The target is a Coat F domain protein from Lactobacillaceae, possibly a single domain of the full protein. Its binding site is a helical surface that mixes hydrophobic patches with charged side chains and asparagines.

Target sequence: MQNKELNKFNKMIGDKAIIIGNLSDQYSKASTPEELMWCAIQMQNHANALRVITERLGTDTKEVYGG

The binder is a 125-residue nanobody with this starting sequence: EVQLVESGGGVVQPGRSLRLSCAASGFTLGDYEMHWVRQAPGKGLEWIGNIDEIGFTYYNPSLKSLVTISRDDSTNTLYLQMNSLRAEDTAIYYCARLSLALLPGTLRIELFFSWGKGTLVTVSS

This is the structural model for those sequences.
Amino acid sequence: MQNKELNKFNKMIGDKAIIIGNLSDQYSKASTPEELMWCAIQMQNHANALRVITERLGTDTKEVYGG
Amino acid sequence: EVQLVESGGGVVQPGRSLRLSCAASGFTLGDYEMHWVRQAPGKGLEWIGNIDEIGFTYYNPSLKSLVTISRDDSTNTLYLQMNSLRAEDTAIYYCARLSLALLPGTLRIELFFSWGKGTLVTVSS
């Protein structure tokens, strides 16, 4: 994996983690069922994004270092 | 200066398709998570979906089969394709950029959206 691509993935991982953290805080403060559901859906979507990014990073690292 | 300009709205008959555009300036679309959100008359904001920095898309489950989000990096333009339009799809449609900022004097980073002015879609027979 090129250094530029690795930096982009690392930034995305950090960003998704921060977004999930913010959504978790919003969830704990939510006052309506609609707000709770929205926060939960967004957390799930961003967690899936993080899963996909880290899987791709692991695959690309394997191709570079040991295939 | 960050600017988002939505276009492509108008009056359309039920069952038709419509593609909305969001022209971005002041930043590169592919560096940010980009969202589409709509607001029907007298209702709150409804999240439609987003496209992330590497091109993956995520959708509101209730709309997933009806919409497609795409991005053209060469023109810095975000798109929303809507199919099989219904009267309940009448709304102002907004594109939004998600960014992160550190709260002053803390270690807390907050998420913020930069919004366009929206484009009106009216689905009417």

Numbering is sequential along each chain and does not follow an antibody scheme. Every structure and every effect on binding described here comes from computation, not from experiment.

The first design changes binder Gly30 to Ser in CDR1, where the glycine only grazes target Lys8. Following this mutation, the complex shows improved predicted binding. Ser30 makes a backbone hydrogen bond to Lys8, and replacing a flexible glycine may also steady the loop. This design becomes the running best.

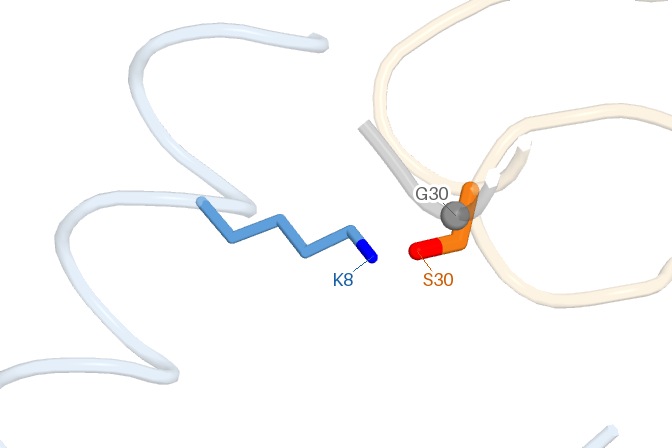
Gly30 to Ser beside target Lys8, with the old side chain in gray, the new one in orange and target residues in blue. The close-ups each come from a single predicted structure, whose polar contacts are dashed; the text goes by what most predictions agree on, which may be fewer bonds.

In CDR2, Glu53 to Ala removes a side chain that rests on target Met12 and forms a salt bridge with Lys16, close to the like charge of Asp15. Under this mutation, predicted binding is far worse. The variant has no reliable modelled pose, so its contacts are unknown, but alanine is presumably too small to replace the packing and cannot pair with a lysine.

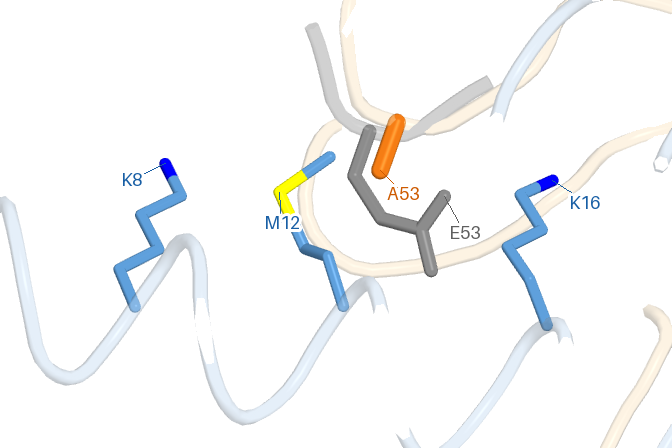
Glu53 to Ala, with target Lys8, Met12 and Lys16.

Next door, binder Ile54 to Glu replaces a residue that lies against target Phe9 and Met12. Once it is introduced, the nanobody is predicted to be a much weaker binder. The complex cannot be placed with confidence. A likely cause is the cost of pressing a carboxylate against a hydrophobic patch.

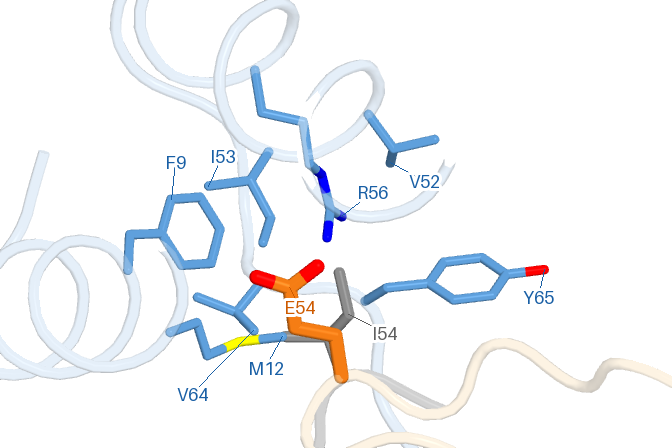
Ile54 to Glu laid onto the earlier design's pose, with target residues including Phe9, Met12, Val52 and Ile53.

One design combines Ser30 to Gly with Glu53 to Asp. The serine has the backbone hydrogen bond to target Lys8, and the glutamate contacts target Met12 and Lys16. In the calculation, the pair appears to compromise binding. No dependable pose emerges, and this design alone cannot separate the return to glycine from the shortening of the acid.

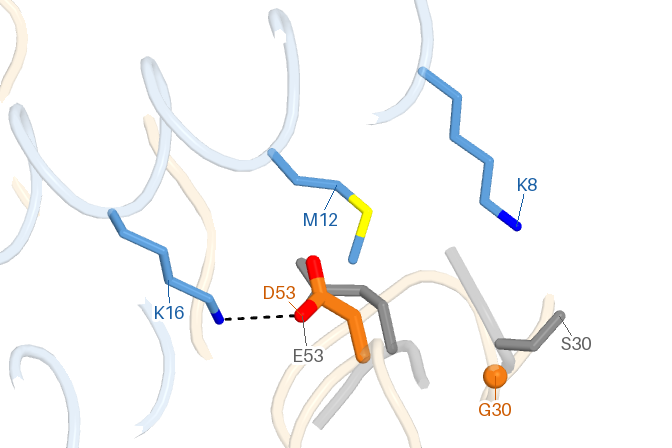
Glu53 to Asp and Ser30 to Gly, with target Lys8, Met12 and Lys16.

In CDR3, Leu111 to Ile reshapes a side chain that touches target Ile19 and Asn22. The predicted result is an improvement. Ile111 keeps both contacts, reaches target Leu23 and adds a backbone hydrogen bond to Asn22, while binder Tyr58 picks up target Asn48. Branching nearer the backbone seems to fit this stretch of helix better. Ile111 joins Ser30 in the running best.

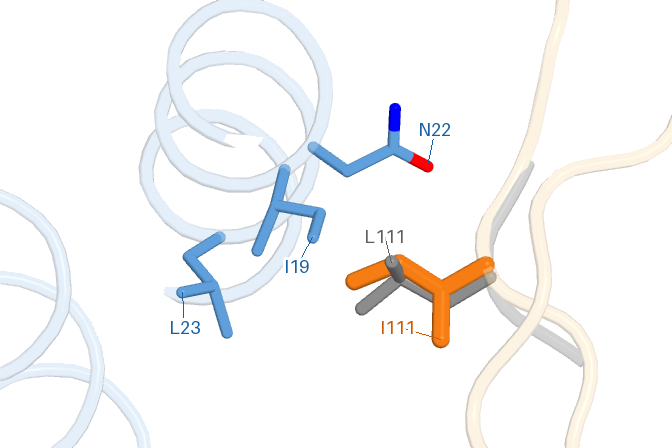
Leu111 to Ile, with target Ile19, Asn22 and Leu23.

Two CDR2 mutations come together, Ile54 to Phe and Tyr58 to Phe. The isoleucine touches target Met12, and the tyrosine lies on target Asn45 and Asn48, hydrogen bonding to the latter. Following these mutations, the complex shows greatly impaired predicted binding. Phe54 touches target Met12 and Ile53, but Phe58 retains only Asn45. Binder Ser30 and Glu53 lose their backbone bonds to target Lys8, and binder Ile111 leaves Leu23. The missing hydroxyl, the extra bulk at position 54, or both could be responsible.

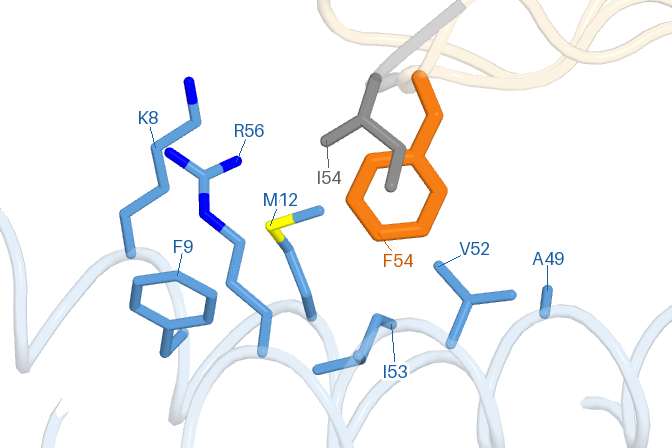
Ile54 to Phe, with target residues including Phe9, Met12, Val52 and Ile53.

Glu33 to Gln neutralizes a CDR1 residue that forms a salt bridge with target Lys16 and both packs against and hydrogen bonds to His46. Under this mutation, computed binding is far worse. Gln33 keeps only the hydrogen bond, and contacts shift elsewhere, including a new salt bridge from binder Asp31 to target Lys8. Glutamine is nearly the same size as glutamate, which points to the lost charge as the cause.

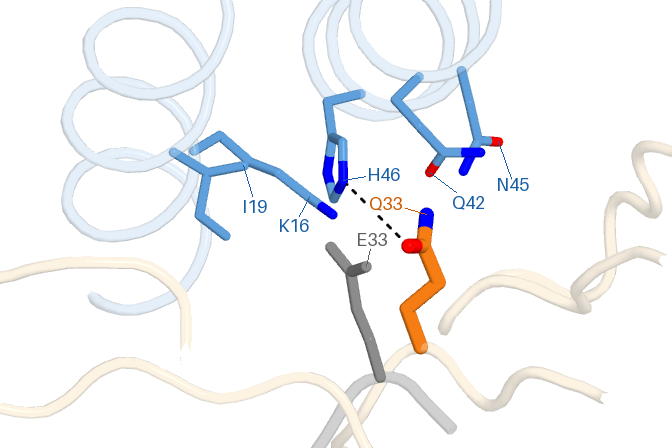
Glu33 to Gln, with target residues including Lys16 and His46.

Glu110 to Leu alters a CDR3 residue that only brushes target Asn22. With it in place, the nanobody is predicted to bind neither more tightly nor more weakly. Leu110 is just as peripheral, which probably explains the tolerance, although binder Ile111 loses touch with target Leu23. The running best keeps Glu110.

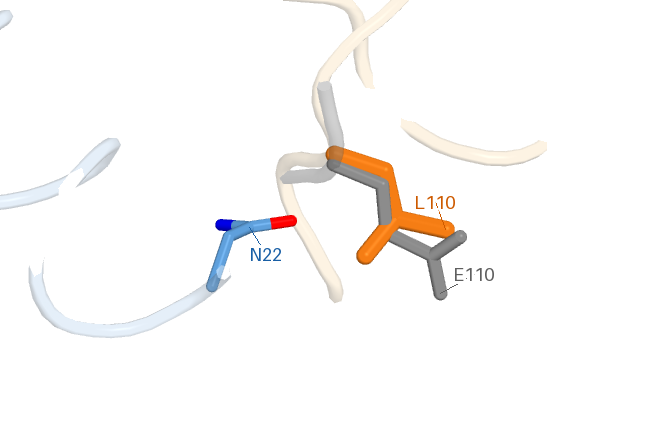
Glu110 to Leu beside target Asn22.

Also in CDR3, Arg108 to Phe replaces a residue that pairs with target Asp25 while sitting near the like charge of Lys29. In the model, this appears to weaken binding. Phe108 finds no lasting contact, and binder Tyr58 stops packing against target Asn48. An uncharged ring likely has little to offer beside an aspartate.

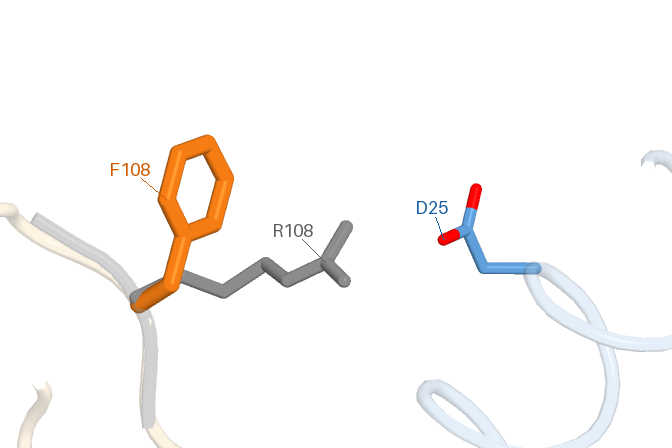
Arg108 to Phe beside target Asp25.

Binder Glu53 to Asp now comes on its own. The glutamate touches target Met12, pairs with Lys16 and makes a backbone hydrogen bond to Lys8. The predicted result is a large setback. Asp53 keeps the salt bridge but loses the other two contacts. Binder Ser30 also loses its bond to Lys8, while binder Ile54 gains target Ala49, Val52 and Ile53. The loop may have to shift for the shorter acid to reach Lys16.

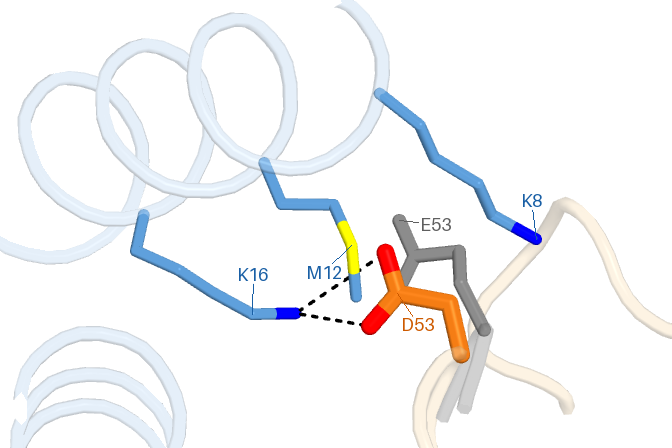
Glu53 to Asp, with target Lys8, Met12 and Lys16.

Another design pairs Phe56 to Leu in CDR2 with Ile109 to Ser in CDR3. The phenylalanine lies against target Val52 and Arg56, and the isoleucine touches target Ile18 and makes a backbone hydrogen bond to Asn22. Following both mutations, the complex shows improved predicted binding. Leu56 settles against target Ala49 and Val52, while Ser109 gives up Ile18 but keeps the backbone bond. Leucine may suit that small hydrophobic patch better, though neither mutation is tested alone. Both enter the running best.

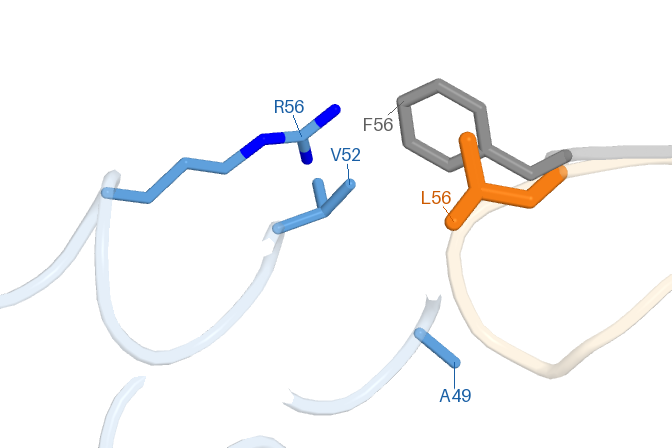
Phe56 to Leu, with target Ala49, Val52 and Arg56.

Glu33 to Ser shortens the CDR1 side chain that engages target Lys16 and His46. Under this mutation, modelled binding is far worse. Ser33 hardly reaches either partner, and binder Ile54 and Leu56 lose target Phe9 and Ala49, respectively. As with glutamine, the missing negative charge is a likely cause, here compounded by short reach.

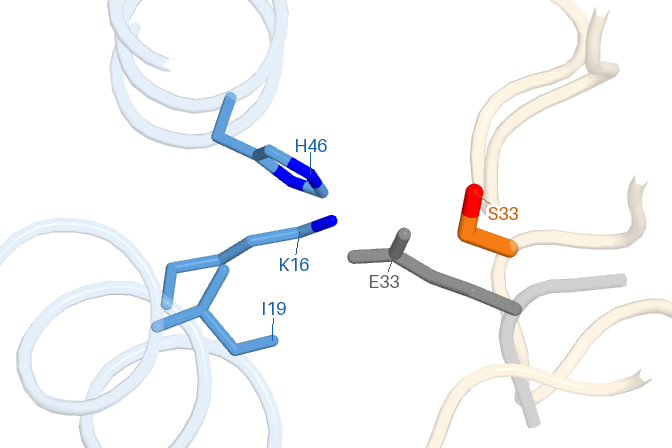
Glu33 to Ser, with target Lys16, Ile19 and His46.

Binder Glu53 to Ile puts a hydrophobic residue at the position that contacts target Lys8, Met12 and Lys16. Once it is introduced, the nanobody is expected to bind much more weakly. The isoleucine retains only Met12, and binder Ser30 loses its bond to Lys8. Aspartate keeps the salt bridge without the packing and isoleucine does the reverse, so this position seems to need both.

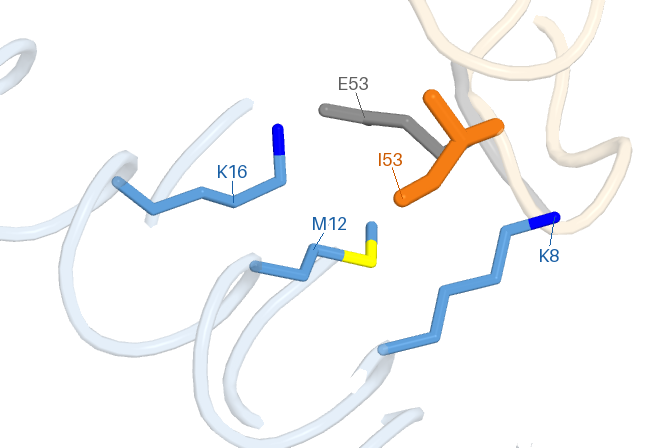
Glu53 to Ile, with target Lys8, Met12 and Lys16.

Binder Arg108 to Lys exchanges the partner of target Asp25 for another basic residue. In the calculation, this appears to be neutral. Lys108 holds no persistent contact, so the salt bridge itself looks dispensable. Set against the phenylalanine result, this suggests that a positive charge near Asp25 may be enough. Arg108 stays in the running best.

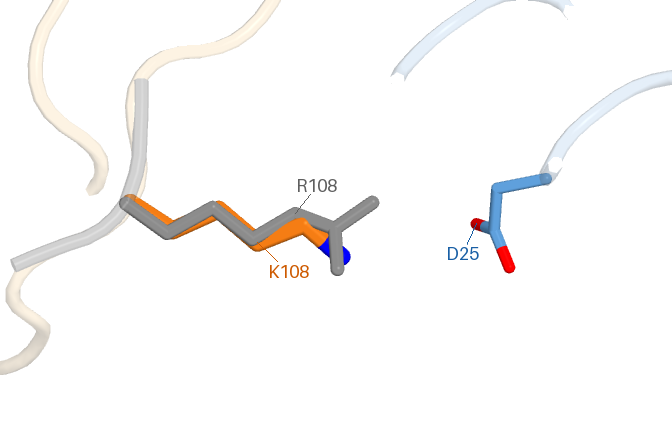
Arg108 to Lys beside target Asp25.

Binder Tyr58 to Arg comes with Arg108 to Glu. The tyrosine lies on target Asn45 and Asn48, hydrogen bonding to Asn48 and to the backbone of Asn45, and the original arginine pairs with target Asp25. The predicted result is a major setback. Arg58 keeps only the packing against Asn45, and Glu108 has no stable partner, although binder Trp47 gains target Ile41. Lost hydrogen bonds and an acid placed near Asp25 are both plausible causes, and their shares cannot be separated.

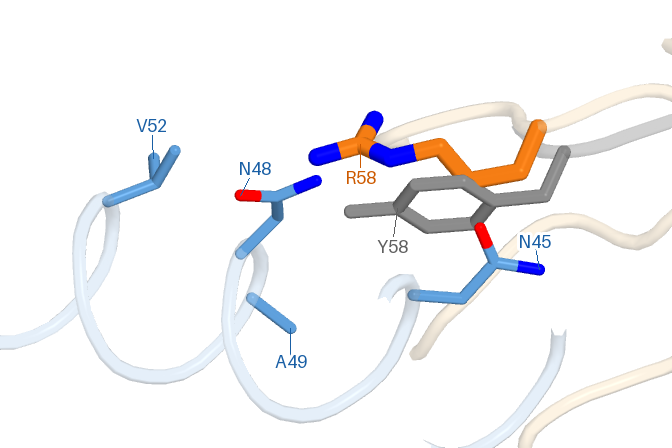
Tyr58 to Arg, with target Asn45, Asn48, Ala49 and Val52.

Ser30 to Glu changes the CDR1 residue that has a backbone hydrogen bond to target Lys8. Following this mutation, the complex shows essentially unchanged predicted binding. Glu30 only skims Lys8, binder Trp47 gains target Ile41, and binder Leu56 loses target Ala49. The hydrogen bond alone therefore does not readily explain serine's advantage over glycine, and reduced loop flexibility may matter more. Ser30 is retained.

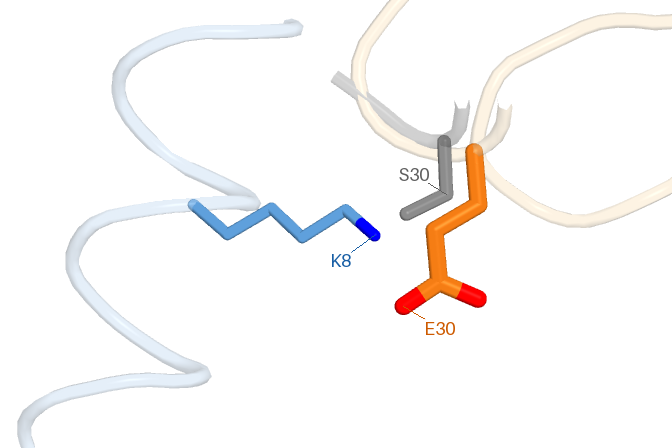
Ser30 to Glu beside target Lys8.

The best design overall carries Gly30 to Ser, Phe56 to Leu, Ile109 to Ser and Leu111 to Ile. It ranks far above the start in predicted binding, and its interface is modelled with moderate confidence.

Final sequence: EVQLVESGGGVVQPGRSLRLSCAASGFTLSDYEMHWVRQAPGKGLEWIGNIDEIGLTYYNPSLKSLVTISRDDSTNTLYLQMNSLRAEDTAIYYCARLSLALLPGTLRSEIFFSWGKGTLVTVSS

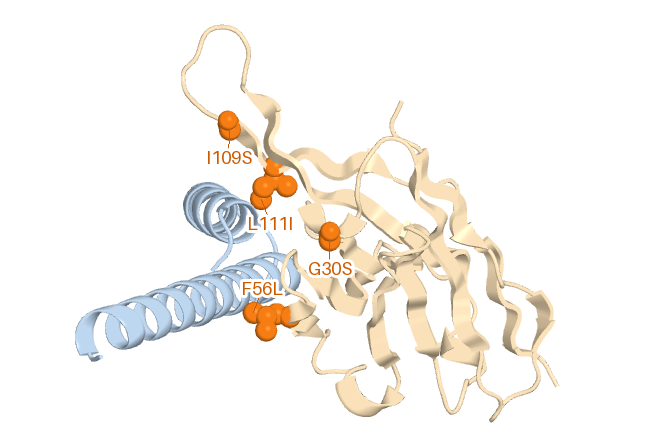
The whole final complex, with the target in pale blue, the binder in pale orange and the side chains that differ from the start as orange spheres.

Against this target, the predictions most clearly favor glutamates at binder positions 33 and 53, both paired with target Lys16. Glu33 also engages target His46, and Glu53 is long enough to lie against Met12. Nearby, they favor aliphatic side chains on the hydrophobic patches: binder Ile54 on target Phe9 and Met12, and binder Leu56, tested only alongside Ser109, on target Ala49 and Val52. Binder Tyr58 offers a ring and hydrogen bonding to target Asn45 and Asn48, though the evidence for it comes only from paired mutations.

In CDR3, the predictions favor Ile111 against target Ile19, Asn22 and Leu23, backbone hydrogen bonds to Asn22, and arginine or lysine at binder position 108 near target Asp25. Binder position 110 accepts glutamate or leucine, and position 30 accepts serine or glutamate, with glycine less favored. The changes they count against are neutralizing or shortening either key glutamate, placing an acid at 54, removing the positive charge at 108, and putting phenylalanine at 54 and 58 together.